Recognition of a Cd(II)/Pb(II)-responsive regulator by a minibinder

A surface that mixes oily and charged groups poses a double problem: its partner must cover the nonpolar patches while accommodating the charges beside them. The site studied here, on a Cd(II)/Pb(II)-responsive transcriptional regulator from Pseudomonadota, set aromatic and aliphatic side chains among acidic and basic ones.

Target sequence: MRIGELAQSCCVDADTIRFYEKRGLLPPPQRQSNGYRSFDTQHVERLAFIRHCRALDMSLAEIQRLLDAGSHPDADCGDINALIDNHLDTLRQRIASMQALEQQLQALRSRCGEHRAVEACGILNELTAVAIGSVSDGAGVEIGPGADDGAGER

Starting binder, 67 residues: SAELERAARAVLRILRENAREGVTEQDIRDAYEVISDDFPDVTLEELIRRLDDIEADPVFRRVLARR

The two are predicted to dock like this:
Amino acid sequence: MRIGELAQSCCVDADTIRFYEKRGLLPPPQRQSNGYRSFDTQHVERLAFIRHCRALDMSLAEIQRLLDAGSHPDADCGDINALIDNHLDTLRQRIASMQALEQQLQALRSRCGEHRAVEACGILNELTAVAIGSVSDGAGVEIGPGADDGAGER
Amino acid sequence: SAELERAARAVLRILRENAREGVTEQDIRDAYEVISDDFPDVTLEELIRRLDDIEADPVFRRVLARR
């Protein structure tokens, strides 16, 4: 099949397919007599594998390492296990960061429990106050007590 | 130039789909090699400079930045 048909079949842009070929992630396609690339089922399967790994946030370098390991079926899986463990560790750090952000947003949201005019909005007043503090010394950590009931707060 | 803008868009499309967590200089070079035949008058140095300008734009919020 030609690159346009492969792109449509795998939902991957033709420039991206050429990018993977350049990076060595895809086997080189055969050339037809008119100079066009000719792709087969092996390319479809490889592209689907690459897409799946990308959906797991794996880098192309990591995907190449997986593909290289798969070419040696009797090799030790220790390098693959280490790659996955490192990726998991990175994901865990991102999860912790998102949880910290969630807690900050929940604290901000709790400062305005009812609909009010924008100038009386506790959320906007708190964000403005933290921004001013960050400009002067970066002391934005004071947000922790923002779990007050919000009575008399802005 | 119009050619430079089109080349930058082509590279950004490739990188957005393939380098979600961070774009390296090698990723830019590899993407440039893919599109370079389509844009023979655009050099890698010009493209890198243009991509840096795009990322510095405060309105620009692409996935190119690390997370």

Every structure and every statement about binding came from prediction, and nothing was measured. Each candidate was made from, and compared with, the best design so far, called the working design.

Candidate 1. The binder received E to D at position 17, in helix 1, and E to D at position 21, in the following loop. The starting design had no reliable pose, so neither glutamate had assignable contacts. The pair was expected to strengthen the complex and was carried forward. D17 made a backbone hydrogen bond with target R54, while D21 grazed target S59. Shorter acids may have fitted more easily, though their contributions were not separable.

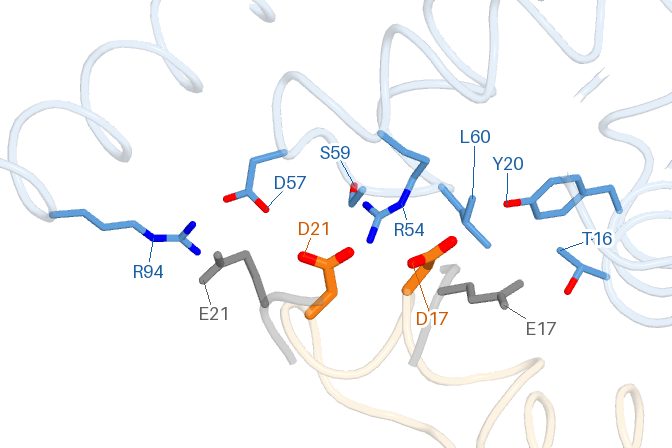
E to D at positions 17 and 21 near target R54 and S59, with old side chains gray, new ones orange and target residues blue. Throughout, dashed lines are the polar contacts of just the one model drawn; only those that persist from model to model count as bonds in the text.

Candidate 2. Helix 2 received D to E at position 30 and V to Q at position 34. D30 had lain against target F19, K22 and R23, forming a salt bridge with the last; V34 had touched target D15, R18 and F19. Predicted recognition was far poorer than in the working design, and no dependable pose emerged. A polar amide may have suited the aromatic ring poorly, but either substitution could have been responsible.

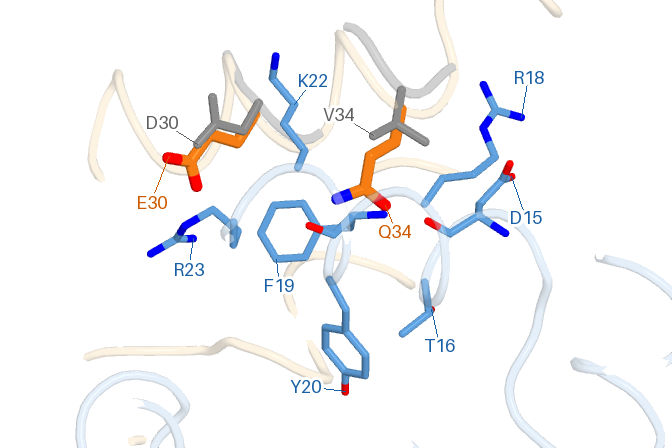
D to E at position 30 and V to Q at position 34, overlaid on the earlier pose near target R18, F19 and R23.

Candidate 3. D to V at position 17 and D to T at position 21 replaced the binder residues touching target R54 and S59. Computed binding strength seemed lower than for the working design, and the placement became uncertain. Removing two acids near a basic target residue may have cost electrostatic attraction.

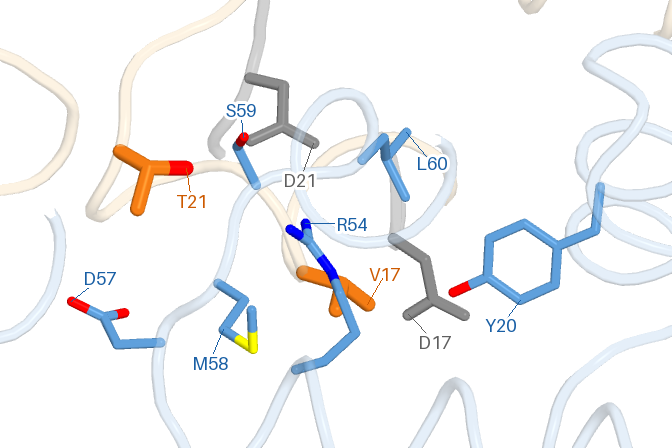
D to V at position 17 and D to T at position 21, near target R54 and S59.

Candidate 4. D to E at position 27 and D to K at position 30 altered the helix 2 aspartates that both paired with target R23. This binder was predicted to bind less avidly than the working design and lacked a credible pose. Lysine beside target K22 and R23 plausibly brought repulsion, although the longer acid could also have contributed.

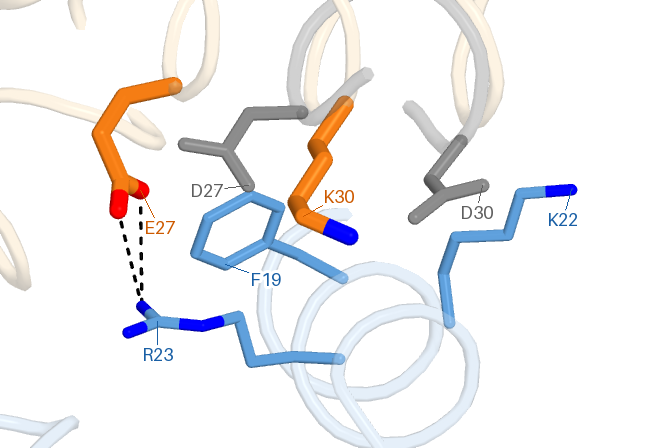
D to E at position 27 and D to K at position 30, near target F19, K22 and R23.

Candidate 5. L to M at position 15 accompanied D to W at position 30. Both old residues had touched target F19, and D30 had also met target K22 and R23. In this binder, the substitutions boosted predicted binding, and both were kept. M15 still touched the ring, while W30 lay against all three target residues without the salt bridge. An indole can cover both an aromatic ring and the stems of basic side chains, but methionine's share remained unknown.

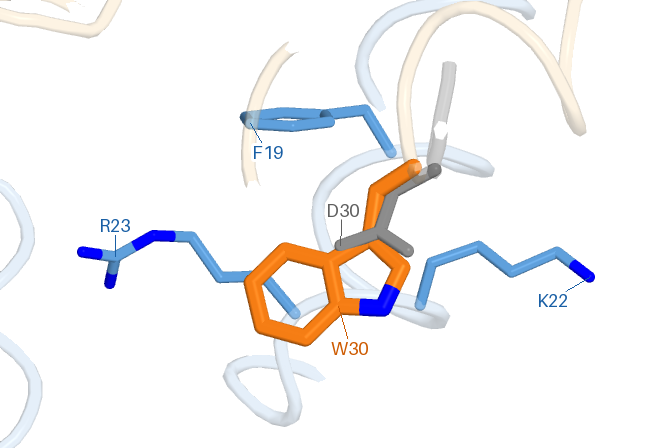
D to W at position 30, beside target F19, K22 and R23.

Candidate 6. R to D at position 13 reversed a helix 1 charge that had paired with target D13. The substitution was expected to leave the complex about as stable, and it was not adopted. The new aspartate made no lasting target contact. The salt bridge apparently contributed little, as is common for ion pairs exposed to water.

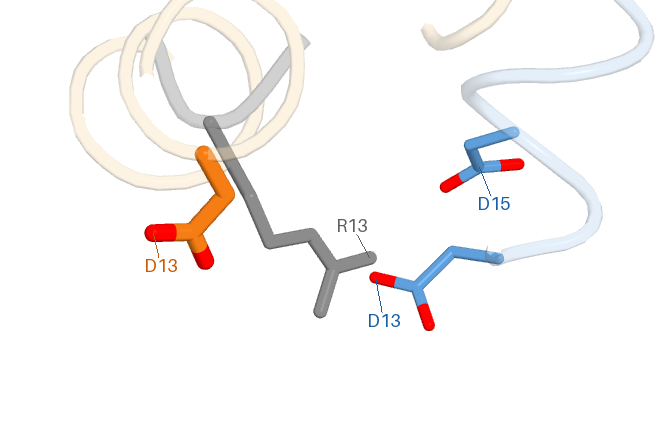
R to D at binder position 13, near target D13 and D15.

Candidate 7. I to F at position 14 enlarged a helix 1 residue resting on target D15 and F19. In this variant, modelled recognition was poorer than in the working design. F14 additionally reached target T16, and binder R13 lost its bridge to target D13. Since that bridge had seemed dispensable, awkward fit of the ring was the likelier cause.

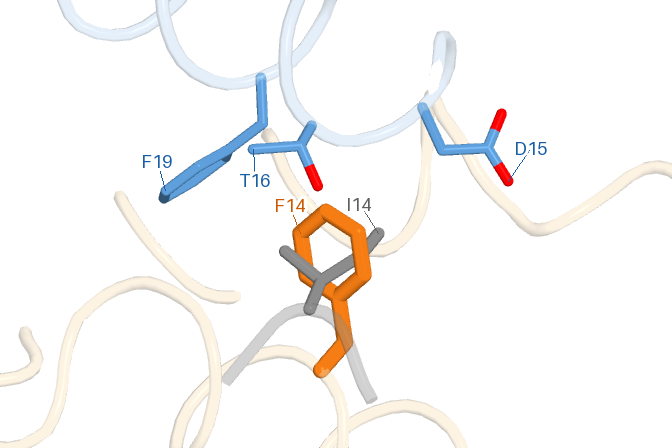
I to F at position 14, beside target D15, T16 and F19.

Candidate 8. V to L at position 34 came with R to E at position 61. V34 had nestled against target D15, R18 and F19; R61, in helix 4, had no persistent target contact. Predicted binding strength fell far below that of the working design, with no trustworthy pose. Leucine may have crowded a valine-sized space, though an indirect effect of the charge reversal was possible.

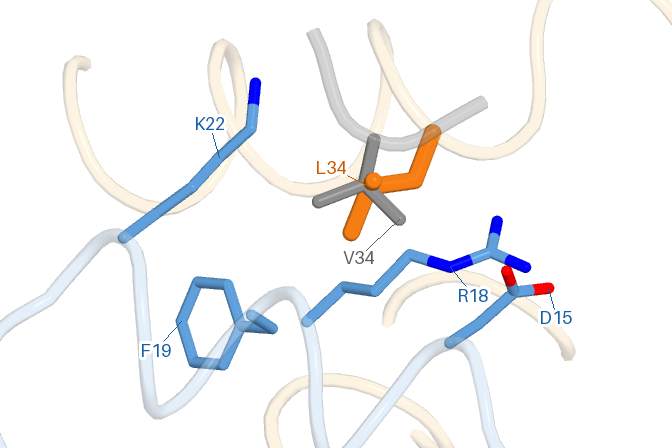
V to L at position 34, near target D15, R18 and F19.

Candidate 9. N to I at position 18 replaced a helix 1 amide that had hydrogen-bonded to target Y20 and touched target L60. This binder was expected to bind more avidly and became the working design. I18 contacted target F19, Y20 and L60, and binder D17 gained a hydrogen bond to target T16. Filling a nonpolar patch apparently outweighed the lost amide bond, along with the lost contacts of binder M15 with target F19 and binder D27 with target R23.

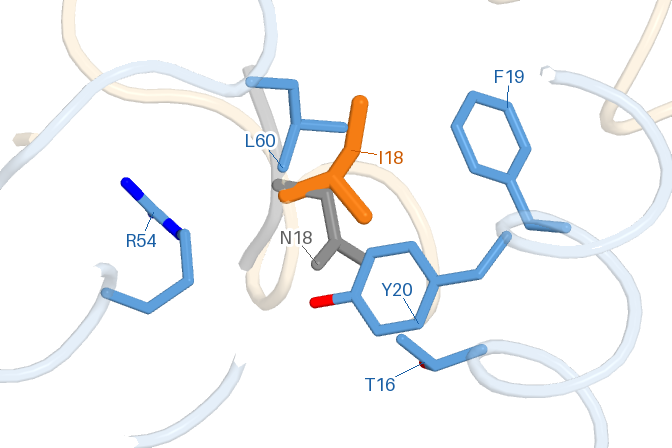
N to I at position 18, among target F19, Y20 and L60.

Candidate 10. I to L at position 14 was combined with D to E at position 38, in helix 2. I14 had touched target D15 and F19, while D38 had sat near the like charge of target D15. Together they sharply reduced predicted binding. The pose shifted, L14 met target T16 and F19, and E38 remained near target D15. Binder R13 lost its salt bridges and D17 its bond to target T16. Altered branching may have unseated helix 1, but neither substitution was isolated here.

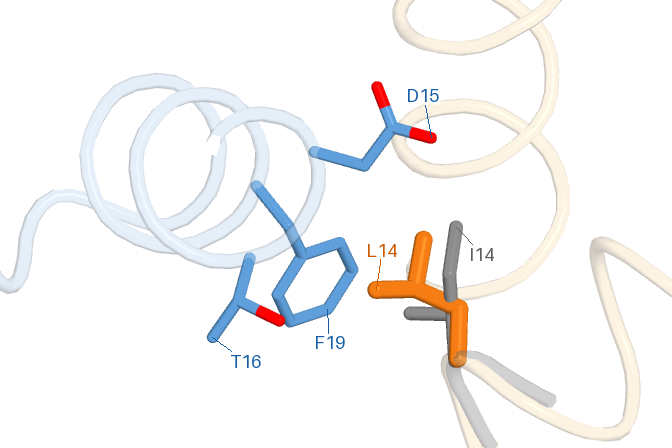
I to L at position 14 near target D15, T16 and F19, with the old binder overlaid on the new pose.

Candidate 11. R to Y at position 20 replaced a loop arginine that had bonded to the backbone of target D57, paired with target E62 and hydrogen-bonded to target H87. The substitution was expected to weaken the complex. The tyrosine found no stable contact, and salt bridges from binder R13 and D21 disappeared. A neutral ring presumably could not replace arginine's charge and multiple hydrogen-bond donors.

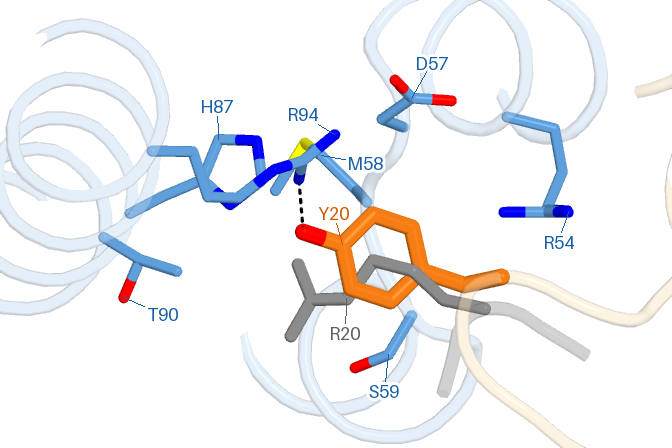
R to Y at position 20, near target D57, H87 and R94.

Candidate 12. D to N at position 27 and A to P at position 31 changed helix 2 residues that both touched target F19. Predicted recognition was much poorer than in the working design, and the pose was unresolved. Proline, lacking a backbone NH, may have distorted the helix, although the lost charge could also have mattered.

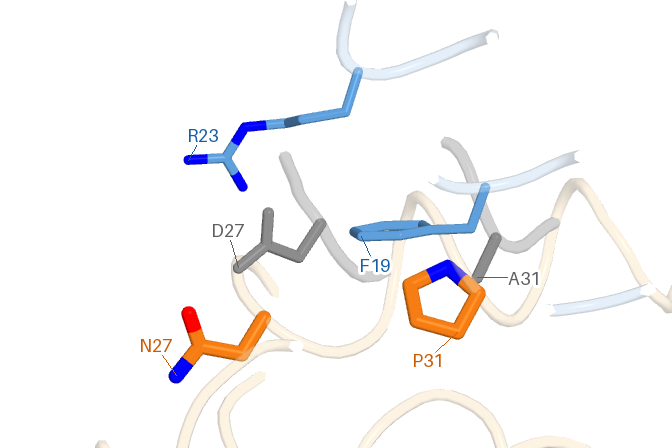
D to N at position 27 and A to P at position 31, near target F19 and R23.

Candidate 13. Y replaced R at position 67, the binder's last residue, which had made no sustained target contact. Computed binding strength seemed higher, and this became the working design. Y67 likewise stayed clear of the target, but the pose shifted. Binder D38 gained a salt bridge with target R18, while binder R20 lost its bonds to target E62 and the backbone of target D57. These contacts did not explain how so remote a substitution helped.

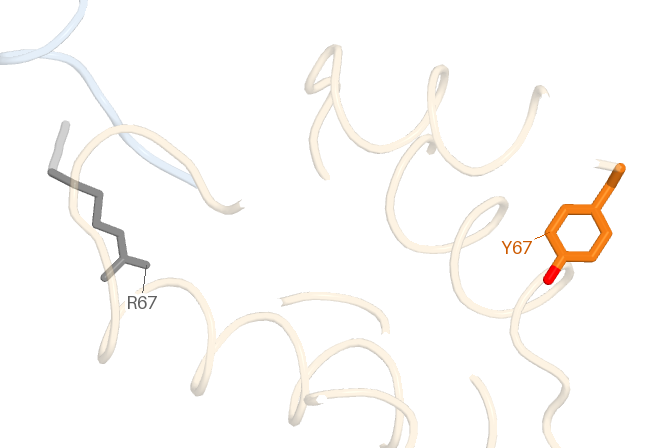
R to Y at position 67, with the old binder overlaid on the new pose and no target residue close enough to draw.

Candidate 14. D to E at position 38, now alone, lengthened the binder acid that paired with target R18 near target D15. This binder was predicted to bind about as avidly as the working design and was not kept. E38 lost the bridge and remained near the like charge. Such tolerance pointed toward leucine as the problem in candidate 10, although the background had changed.

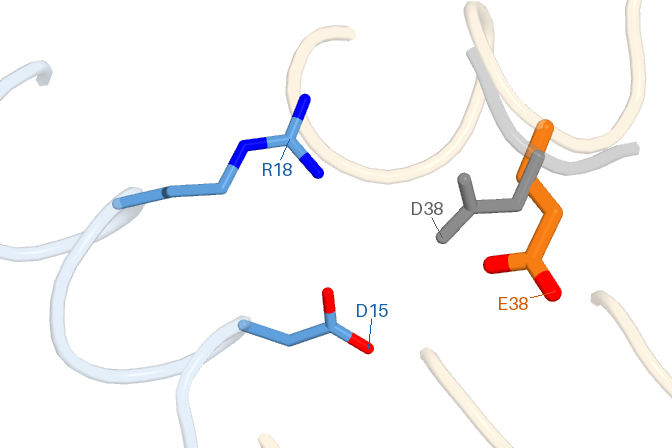
D to E at position 38, near target D15 and R18.

Candidate 15. I to Y at position 14 joined R to Y at position 20. I14 had rested on target D15 and F19, while R20 had paired with target D57 and lain against target R94. In this binder, the substitutions greatly reduced predicted binding, leaving no reliable pose. Aromatic rings had fared poorly at each position separately, so both may have contributed.

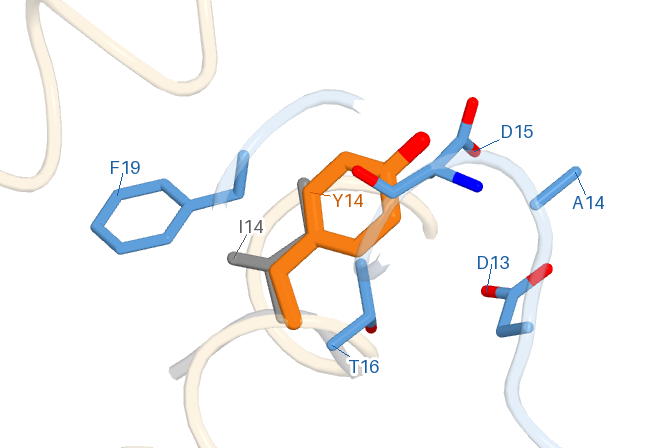
I to Y at position 14, overlaid on the earlier pose near target D15, T16 and F19.

Candidate 16. E to S at position 33 removed the helix 2 acid that formed a salt bridge with target K22. The substitution was expected to weaken the complex severely, and no convincing placement remained. Serine was probably too short and, being neutral, could not balance the lysine; it also favors helices less than glutamate.

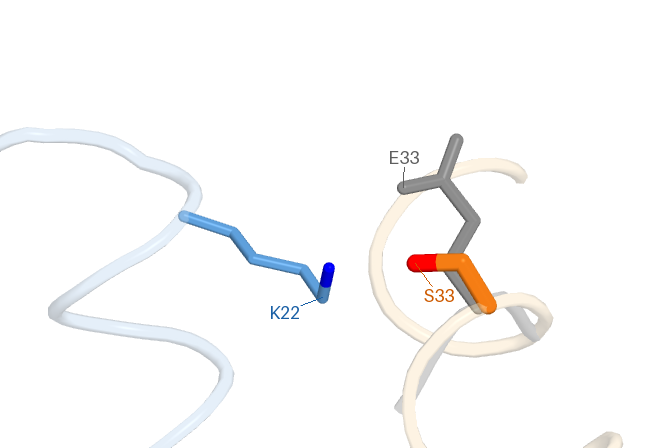
E to S at position 33, near target K22.

Candidate 17. D to Q at position 21 neutralized a loop residue that no longer touched the target consistently. Modelled recognition roughly equalled that of the working design, which was retained. Q21 also made no regular contact, suggesting that this position did not need a charge.

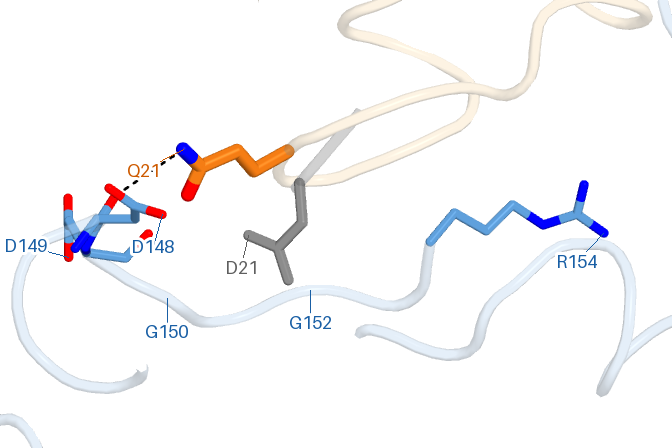
D to Q at position 21, with target D148, D149 and R154.

Candidate 18. A to F at position 31 enlarged a small helix 2 side chain facing target F19. Predicted binding strength was far lower than for the working design. F31 still touched that ring, but binder R20 no longer lay against target R94. The space probably accommodated little more than a methyl group.

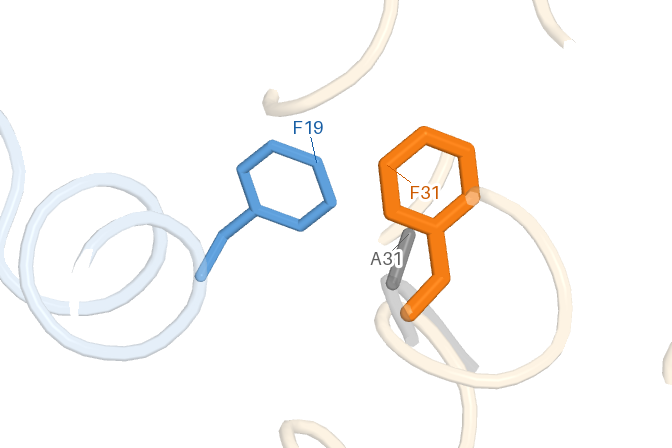
A to F at position 31, beside target F19.

Candidate 19. D to N at position 27, this time alone, neutralized a helix 2 residue touching target F19. This binder was expected to bind far less avidly than the working design. N27 kept that contact; binder R20 and D21 gained bonds to the target backbone, while D17 lost its bond with target R54. The contacts did not explain so large a loss, though attraction to nearby target R23 may have mattered. Proline therefore need not have caused the decline in candidate 12.

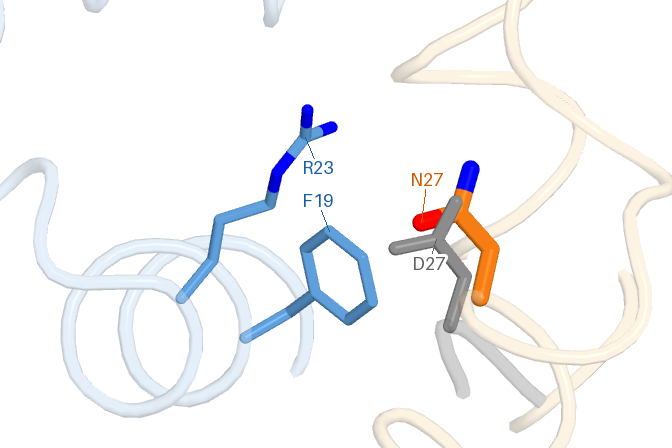
D to N at position 27, near target F19 and R23.

The best design overall was candidate 13, which carried M15, D17, I18, D21, W30 and Y67. It was predicted to bind far better than the start, with a confidently modelled interface.

Final binder: SAELERAARAVLRIMRDIARDGVTEQDIRWAYEVISDDFPDVTLEELIRRLDDIEADPVFRRVLARY

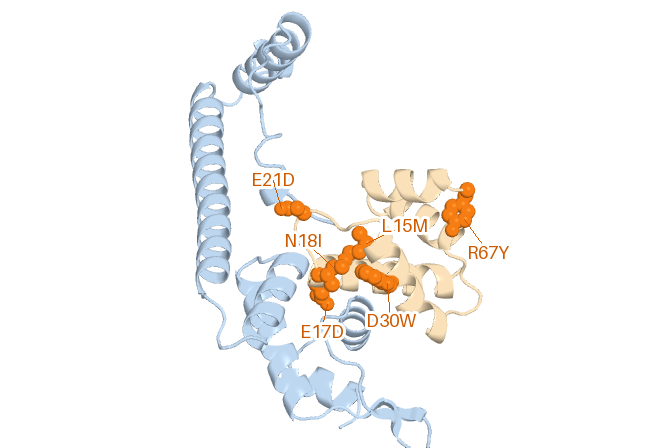
The final complex, with the target pale blue, the binder pale orange and side chains that differ from the start as orange spheres.

The predictions favored a closely fitted shell around target F19. On binder helix 1, this meant isoleucine at 14 and at 18, the latter also covering target Y20 and L60. On helix 2, it meant alanine at 31, together with tryptophan at 30 and valine at 34, although those two positions were only changed alongside others.

Around that shell, the predictions favored binder acids at 27 and 33, near target R23 and K22, and arginine at 20, facing target D57. Binder D17 bonded to target T16 and R54, and binder D37 paired with target R18 but was never varied. Positions 13, 21 and 38 tolerated the substitutions tried singly, and tyrosine at 67 was favored for unclear reasons. The changes to avoid, by these predictions, were aromatic bulk at 14 or 31, tyrosine at 20, and neutral replacements for the acids at 27 and 33.